Tuning a nanobody against RsfS

The starting design is a nanobody that lays its three CDR loops across helices and strands of the ribosomal silencing factor RsfS from Sulfurovum. All structures and binding changes here are computational predictions, not observations.

Target: METKLELIKKILDEKKAEDIESVDLSNIDYIAQKVVIASSLGGKHTDALYIHLKEALREHGEKFVATDETEDWIVADLGDIMIHIMTPQYRKIYTIEKFLEELKQSKREFI

Starting nanobody: QVQLQESGGGLVQPGGSLRLSCAASGTEYPILNAGWYRQAPGKERELVASIASSVAIYYAESVEGRFTISRDNVKNTLYLQMNSLKPEDTAMYYCRDISTDSWGQGTQVTVSS

Structure prediction before any mutation:
């Protein structure tokens, strides 16, 4: 059975997103358990990726809880998974990987 | 080179409120990936809250529900609204632009009766 994460990454890949990465935060007390980061080809493609993802997830009974939609950076919160779609320029400037690494280093693991 | 200046610290009684500000300058880009840290005497510096866009927000467990991180992109300013302050919140508070690893000089918050 395909997981929600696998479905998200598959849709992004099929719609030509690049550099698709996922980060597992399930051992950390953060609102999202997993984060997906993907590069668009530009601002219109950023929006197109989001629309395709929203439609596909809705067909699987999933609905975004919150979104922040700008031309170069869309963040969509699915509750357990948070998705960042960014142009390559914004991804380089705002280095979300550093934000996530800071969370991992700042949180005490539960086990 | 981004430069960060914190303000809004001070002395407040337990249960009180303060609003910290962090003004960013020297950059063409808004500070969209940033956070607040604090360091109490004899303790290690810790992340208090961080924000990456308006949806990706983190709070330390010790402040969740009492503190709110936000920003004003027009003023390029990061805020920390601190409510229901406790003596344990006493610390030097620092603003950081996480993307560039740039730090402000800090603002002191003292919660004491």
């Amino acid at each position: 059975m395909e997981t929600k994460l696998e479905l998200i990454k598959k849709i992004l890949d099929e719609k030509k997103a690049e550099d698709i990465e996922s980060v597992d935060l399930s051992n950390i007390d953060y609102i999202a358990q997993k984060v997906v980061i993907a590069s668009s080809l530009g601002g219109k493609h950023t929006d197109a990726l989001y629309i395709h993802l929203k439609e596909a997830l809705r067909e699987h009974g999933e609905k975004f809880v919150a979104t922040d939609e700008t031309e170069d950076w869309i963040v969509a919160d699915l509750g357990d998974i948070m998705i960042h779609i960014m142009t390559p320029q914004y991804r380089k400037i705002y280095t979300i990987e550093k934000f996530l690494e800071e969370l991992k280093q700042s949180k005490r693991e539960f086990i | 080179q981004v430069q960060l200046q914190e303000s809004g610290g001070g002395l407040v009684q337990p249960g009180g409120s303060l609003r910290l500000s962090c003004a960013a300058s020297g950059t063409e880009y808004p500070i969209l990936n940033a956070g607040w840290y604090r360091q109490a005497p004899g303790k290690e510096r810790e992340l208090v809250a961080s924000i990456a866009s308006s949806v990706a927000i983190y709070y330390a467990e010790s402040v969740e529900g009492r503190f709110t991180i936000s920003r004003d992109n027009v003023k390029n300013t990061l805020y920390l609204q601190m409510n229901s302050l406790k003596p344990e919140d006493t610390a030097m508070y620092y603003c950081r632009d996480i993307s560039t690893d740039s730090w402000g000089q800090g603002t002191q918050v003292t919660v004491s009766s």

CDR1 and CDR3 sit around target Tyr94 and Phe99, while CDR2 reaches the strands carrying target Asp68 and Val75. Numbering is sequential along each chain, not an antibody scheme, and residues are the nanobody's unless marked as the target's. Each mutant is built from and compared with the template, the best design so far.

1. Problem: What does p.Pro30Glu + p.Asn33Tyr do in CDR1? Solution: It brings a large predicted loss. Pro30's backbone hydrogen-bonds to target Tyr94, and Asn33 to the backbone of target Tyr94 and Thr95. The mutant cannot be placed reliably, and neither replacement can be blamed alone.

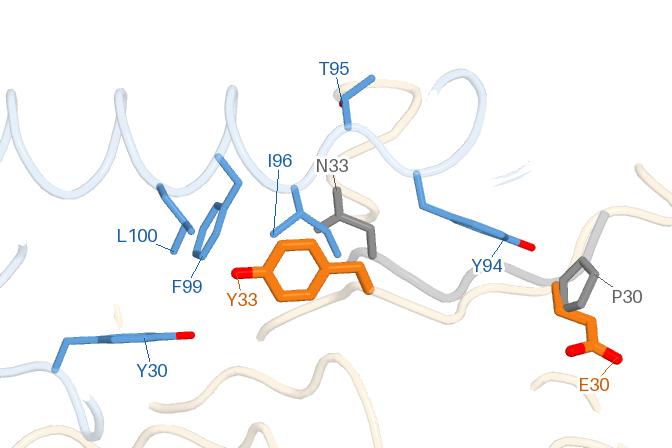
Replacements p.Pro30Glu + p.Asn33Tyr, with old side chains gray, new ones orange and target residues, including Tyr94 and Thr95, blue. In every panel, a dashed line is a polar contact in that particular model; some don't hold up in repeat predictions, and the text doesn't count them.

2. Problem: How does p.Ala52Ile fare in CDR2? Solution: Predicted binding is about unchanged. Isoleucine keeps alanine's contacts with target Trp73 and Phe99 and adds target Ile96, but hydrogen bonds lost elsewhere may offset that.

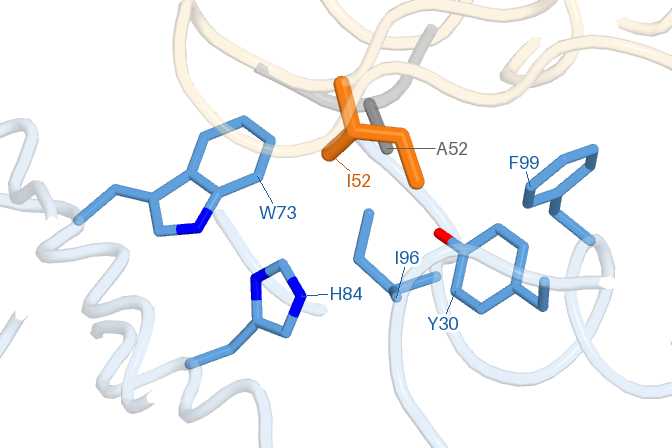
Replacement p.Ala52Ile beside target Trp73, Ile96 and Phe99.

3. Problem: What follows from p.Ser99Trp in CDR3? Solution: It is expected to hurt badly. Serine hydrogen-bonds to target Tyr94 and Lys98, whereas the mutant has no dependable pose. Tryptophan is probably too bulky here.

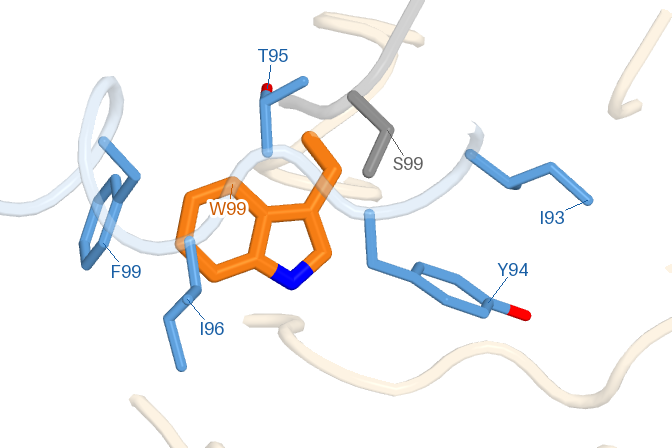
Replacement p.Ser99Trp near target Ile93 and Tyr94.

4. Problem: What about p.Val55Asp + p.Ser99His, in CDR2 and CDR3? Solution: The predicted loss is large, and the binding geometry uncertain. Val55 rests on target strands around Ala66, Val75 and Met82. Burying a charge there could be costly, as could crowding Ser99's site with a ring.

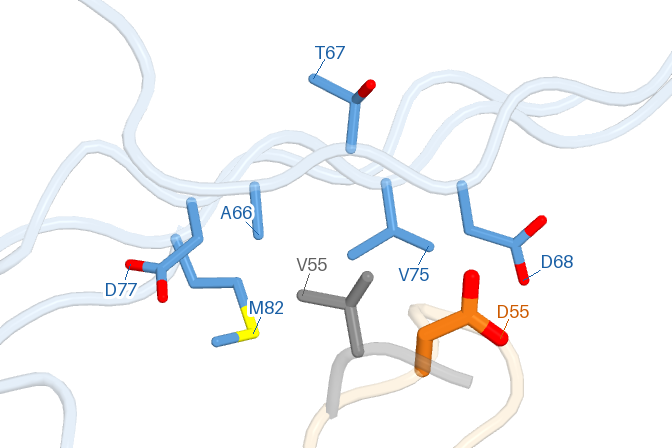
Replacement p.Val55Asp, laid onto the template's pose, with target Ala66, Asp68 and Val75.

5. Problem: How does CDR2 take p.Ala52Trp? Solution: A large predicted loss results, with no trustworthy pose. The space beside target Trp73 and Phe99 accepts alanine or isoleucine, but apparently not a double ring.

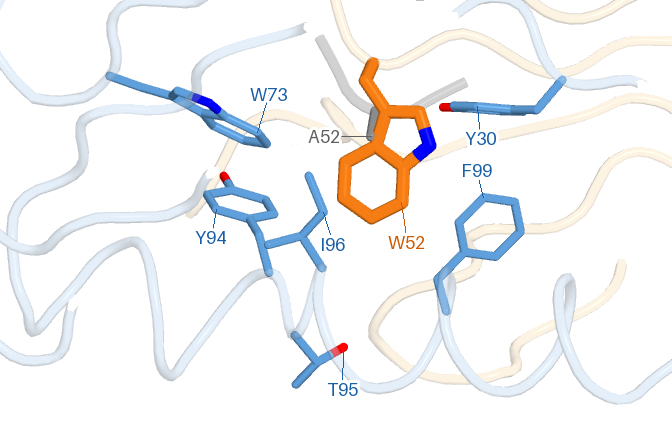
Replacement p.Ala52Trp with target Trp73 and Phe99.

6. Problem: What does p.Asn33Leu + p.Ser54Lys do, in CDR1 and CDR2? Solution: It gives a predicted gain and becomes the template. Leu33 trades asparagine's hydrogen bonds for packing against target Trp73, Tyr94, Thr95, Ile96 and Phe99, a largely hydrophobic patch that plausibly suits it. Lys54 keeps the backbone hydrogen bond to target Asp68, with packing replacing serine's side-chain bond.

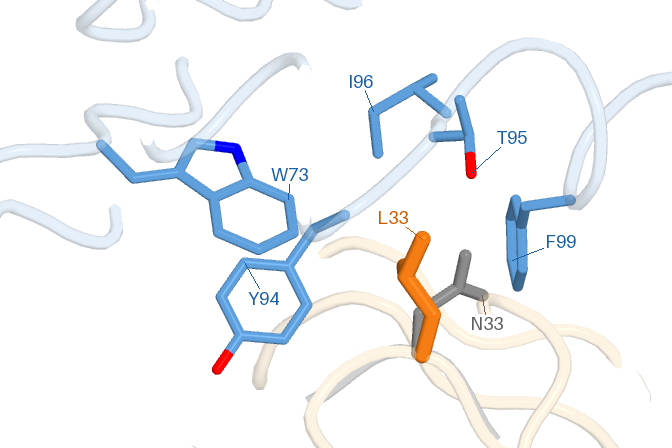
Replacement p.Asn33Leu among target Trp73, Tyr94, Ile96 and Phe99.

7. Problem: Where does p.Ala56Ile + p.Ser99Thr lead, in CDR2 and CDR3? Solution: To a large predicted loss. Ala56 only grazes the target, while isoleucine presses on target Val75, Met82, His84 and Phe99. Thr99 loses serine's hydrogen bonds to target Ile93 and Lys98. Crowding, lost bonds or both may be responsible.

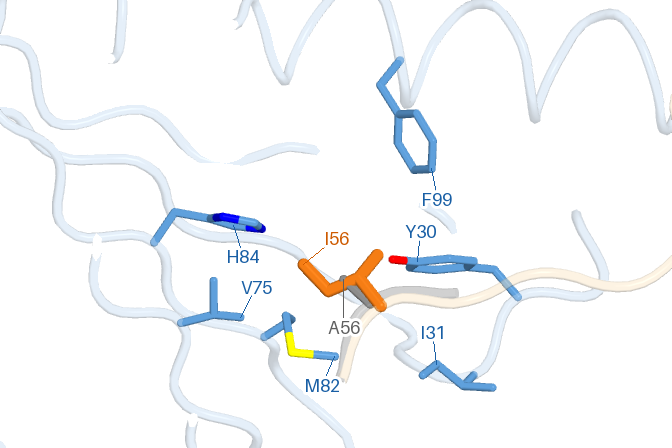
Replacement p.Ala56Ile facing target Val75, Met82 and His84.

8. Problem: What comes of p.Tyr29Met + p.Val55Leu, in CDR1 and CDR2? Solution: The prediction hardly moves. Met29 drops a hydrogen bond to target Gln89 but touches target Tyr94 as well as Ile93. Leu55 covers the same strand residues as valine.

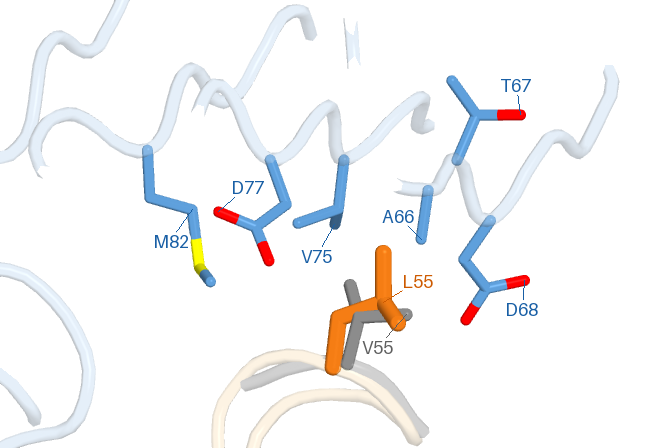
Replacement p.Val55Leu with target Ala66, Thr67 and Val75.

9. Problem: How does p.Tyr29Phe compare? Solution: It is predicted to be neutral. The ring still lies against target Ile93, so the missing hydroxyl's bond to target Gln89 seems to matter little.

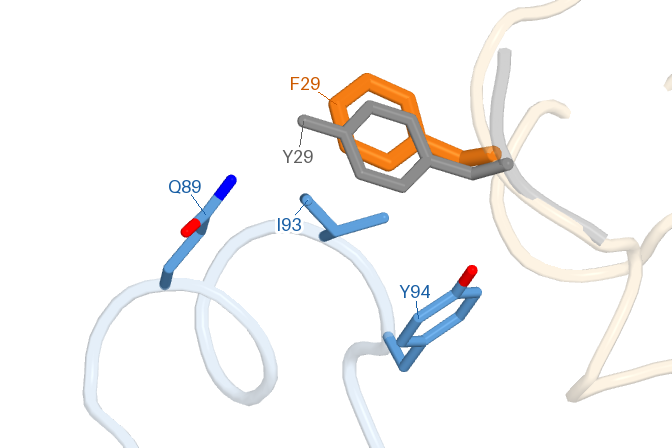
Replacement p.Tyr29Phe beside target Gln89 and Ile93.

10. Problem: What happens with p.Pro30Val + p.Ile98Met, in CDR1 and CDR3? Solution: The pair is expected to hurt. Val30 retains the backbone bond to target Tyr94. Met98 stays on target Phe99 and swaps packing against target Lys98 for a backbone hydrogen bond. These contacts do not explain the loss.

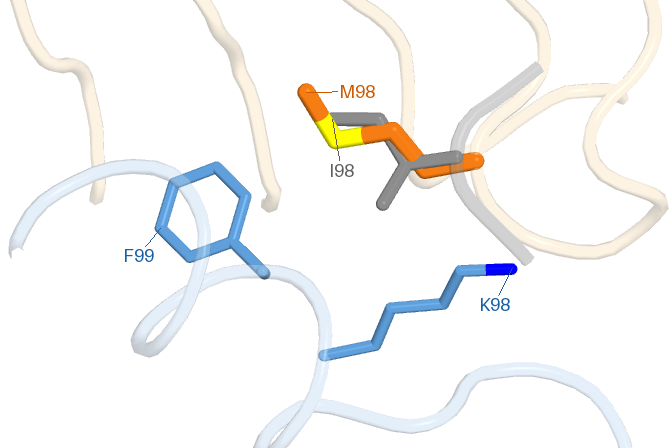
Replacement p.Ile98Met beside target Lys98 and Phe99.

11. Problem: What does p.Tyr58Asp do in CDR2? Solution: It is expected to help and is carried forward. Tyrosine leans on target Tyr30, Leu103 and Lys107. Aspartate keeps the first contact, hydrogen-bonds to the backbone of target Ile31 and forms a salt bridge with target Lys107. This polar pairing likely outweighs the lost ring.

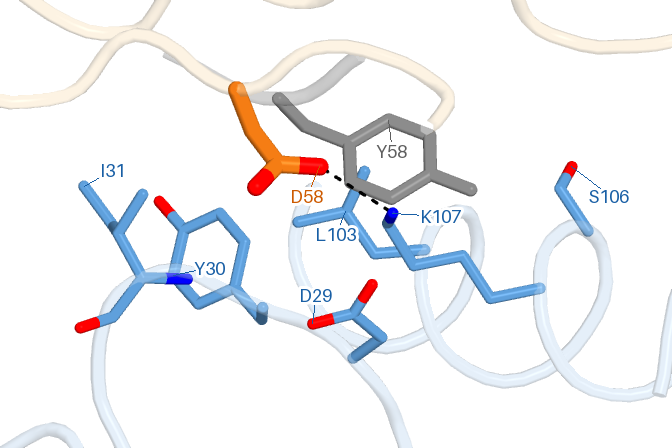
Replacement p.Tyr58Asp with target Tyr30, Ile31 and Lys107.

12. Problem: How does p.Tyr29Ile + p.Ser50Tyr fare, in CDR1 and CDR2? Solution: It suffers a large predicted loss. Residue 29 moves from target Ile93 to Tyr94. Tyr50 keeps serine's contact with target Phe99 and bonds to target Tyr30, but Leu33, Tyr37 and Leu47 each lose a contact, perhaps because the ring acts as a wedge.

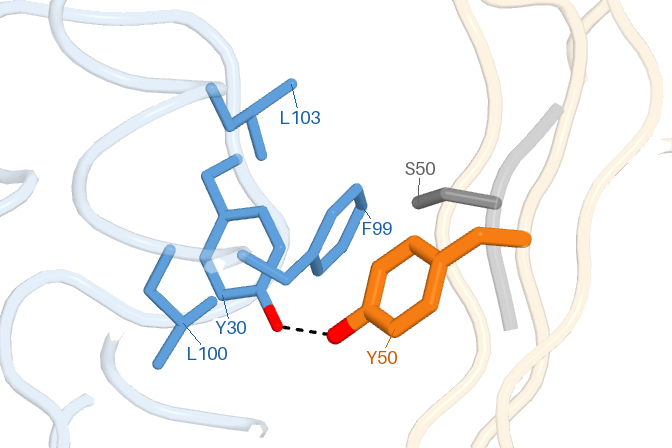
Replacement p.Ser50Tyr near target Tyr30 and Phe99.

13. Problem: What about p.Ile98Tyr + p.Ser99Val in CDR3? Solution: A predicted gain makes this the template. Tyr98, like isoleucine, covers target Phe99 and Glu102. Val99 keeps the backbone bond to target Lys98 and adds packing against target Tyr94, while framework Tyr37 switches its hydrogen bond from target Glu102 to Ser106. Either replacement could be responsible.

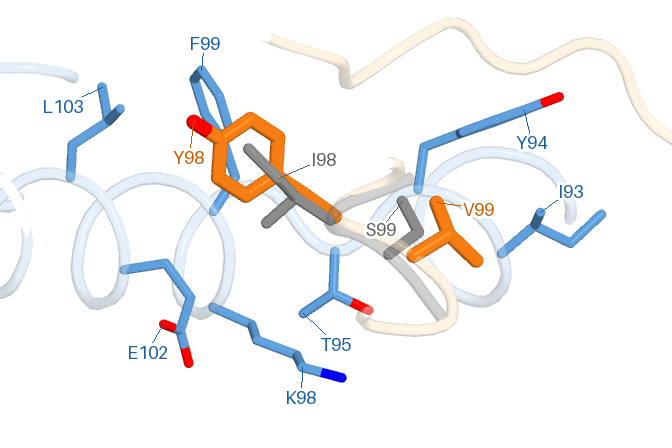
Replacements p.Ile98Tyr + p.Ser99Val with target Tyr94, Lys98, Phe99 and Glu102.

14. Problem: What follows from p.Ala56Ile + p.Arg96Asn, in CDR2 and CDR3? Solution: It is expected to hurt severely. Ile56 reaches beyond alanine's partner, target Met82, to target Ile31 and Val75. Asn96 forfeits arginine's salt bridge to target Glu102, and the nanobody shifts. Both added bulk and lost charge are plausible causes.

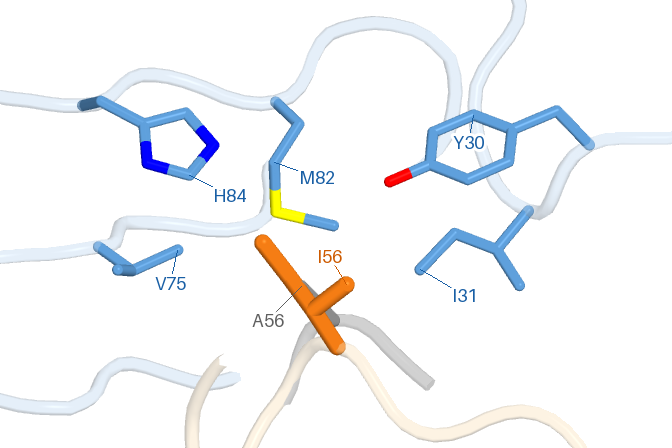
Replacement p.Ala56Ile near target Ile31, Val75 and Met82.

15. Problem: How does CDR1 take p.Tyr29Gln + p.Leu32Ile? Solution: Predicted binding stays roughly level. Residue 29 still meets target Ile93, and residue 32 target Trp73 and Tyr94, suggesting some latitude at both.

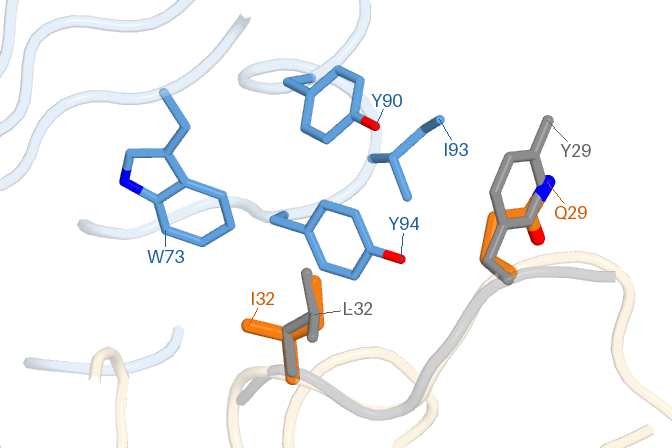
Replacements p.Tyr29Gln + p.Leu32Ile with target Trp73, Ile93 and Tyr94.

16. Problem: What comes of p.Leu33Asn + p.Val55Leu? Solution: A predicted loss. Asn33 holds on to target Tyr94 and Phe99 but releases target Trp73 and Ile96. Leu55 exchanges target Asp68 for Asp77. Since mutant 8 tolerates Leu55, position 33 is the likelier cause.

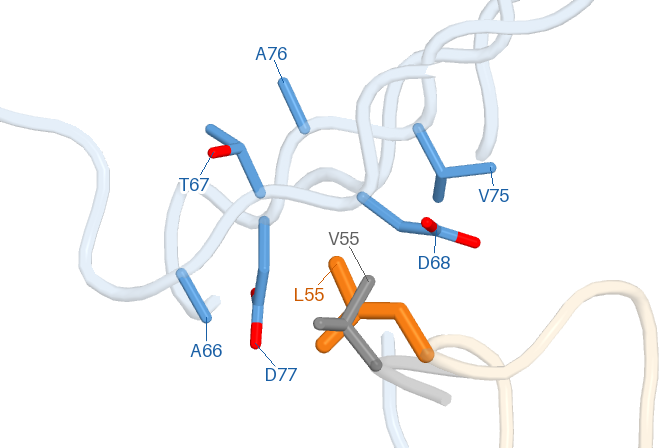
Replacement p.Val55Leu with target Asp68, Val75 and Asp77.

17. Problem: What does p.Leu33Asn do alone? Solution: It is expected to hurt. Leucine's contacts with target Trp73 and Ile96 again disappear. This isolates position 33 and supports the idea that hydrophobic packing suits it.

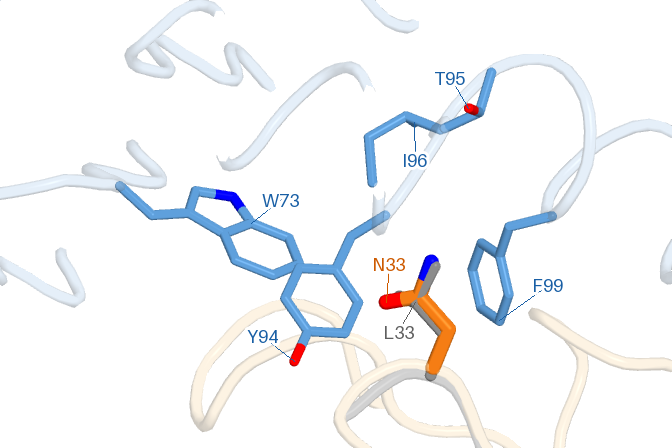
Replacement p.Leu33Asn among target Trp73, Ile96 and Phe99.

18. Problem: How does p.Asp58Tyr + p.Tyr98Leu compare? Solution: The predicted loss is large. Tyr58 gives up the salt bridge to target Lys107 and the bond to target Ile31, while Leu98 still covers target Phe99 and Glu102. Mutant 11 implicates position 58, though leucine may contribute.

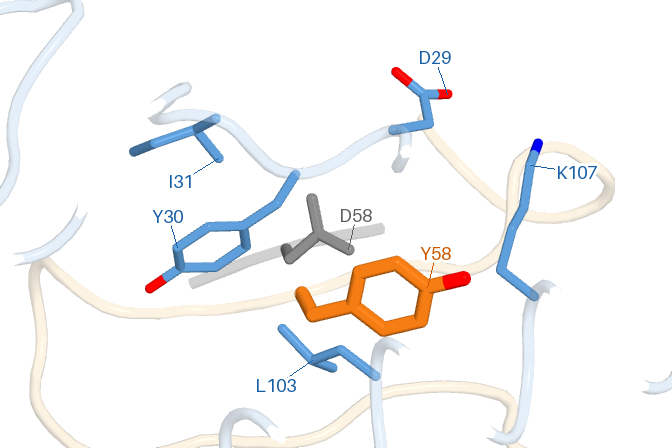
Replacement p.Asp58Tyr with target Tyr30, Ile31 and Lys107.

The best design is mutant 13, carrying p.Asn33Leu + p.Ser54Lys + p.Tyr58Asp + p.Ile98Tyr + p.Ser99Val. It shows a large predicted gain over the start, with a confidently modelled interface.

Final nanobody: QVQLQESGGGLVQPGGSLRLSCAASGTEYPILLAGWYRQAPGKERELVASIASKVAIDYAESVEGRFTISRDNVKNTLYLQMNSLKPEDTAMYYCRDYVTDSWGQGTQVTVSS

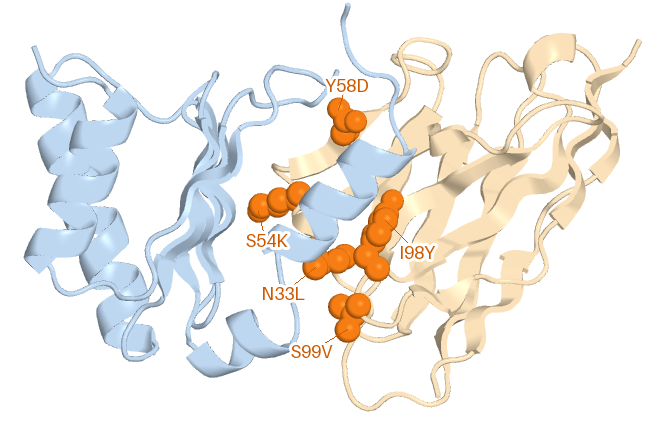
The final complex, with the target pale blue, the nanobody pale orange and the changed side chains as orange spheres.

For RsfS, the predictions favor a hydrophobic center flanked by salt bridges. Leu33 fills the patch around target Trp73, Tyr94, Ile96 and Phe99, supported by Leu32 and by Tyr98 and Val99, which are favored as a pair. Asp58 meets target Lys107, and Arg96 meets target Glu102. On the strands, Val55 supplies nonpolar packing and Lys54's backbone bonds to target Asp68. The evidence is cleanest for leucine at 33 and aspartate at 58, while position 29 accepts several side chains.

The predictions argue against tryptophan at 52 or 99 and asparagine at 33. Tyrosine at 33 or 50, aspartate at 55, isoleucine at 56 and replacing Pro30 or Arg96 also look risky, though each appears only alongside another replacement.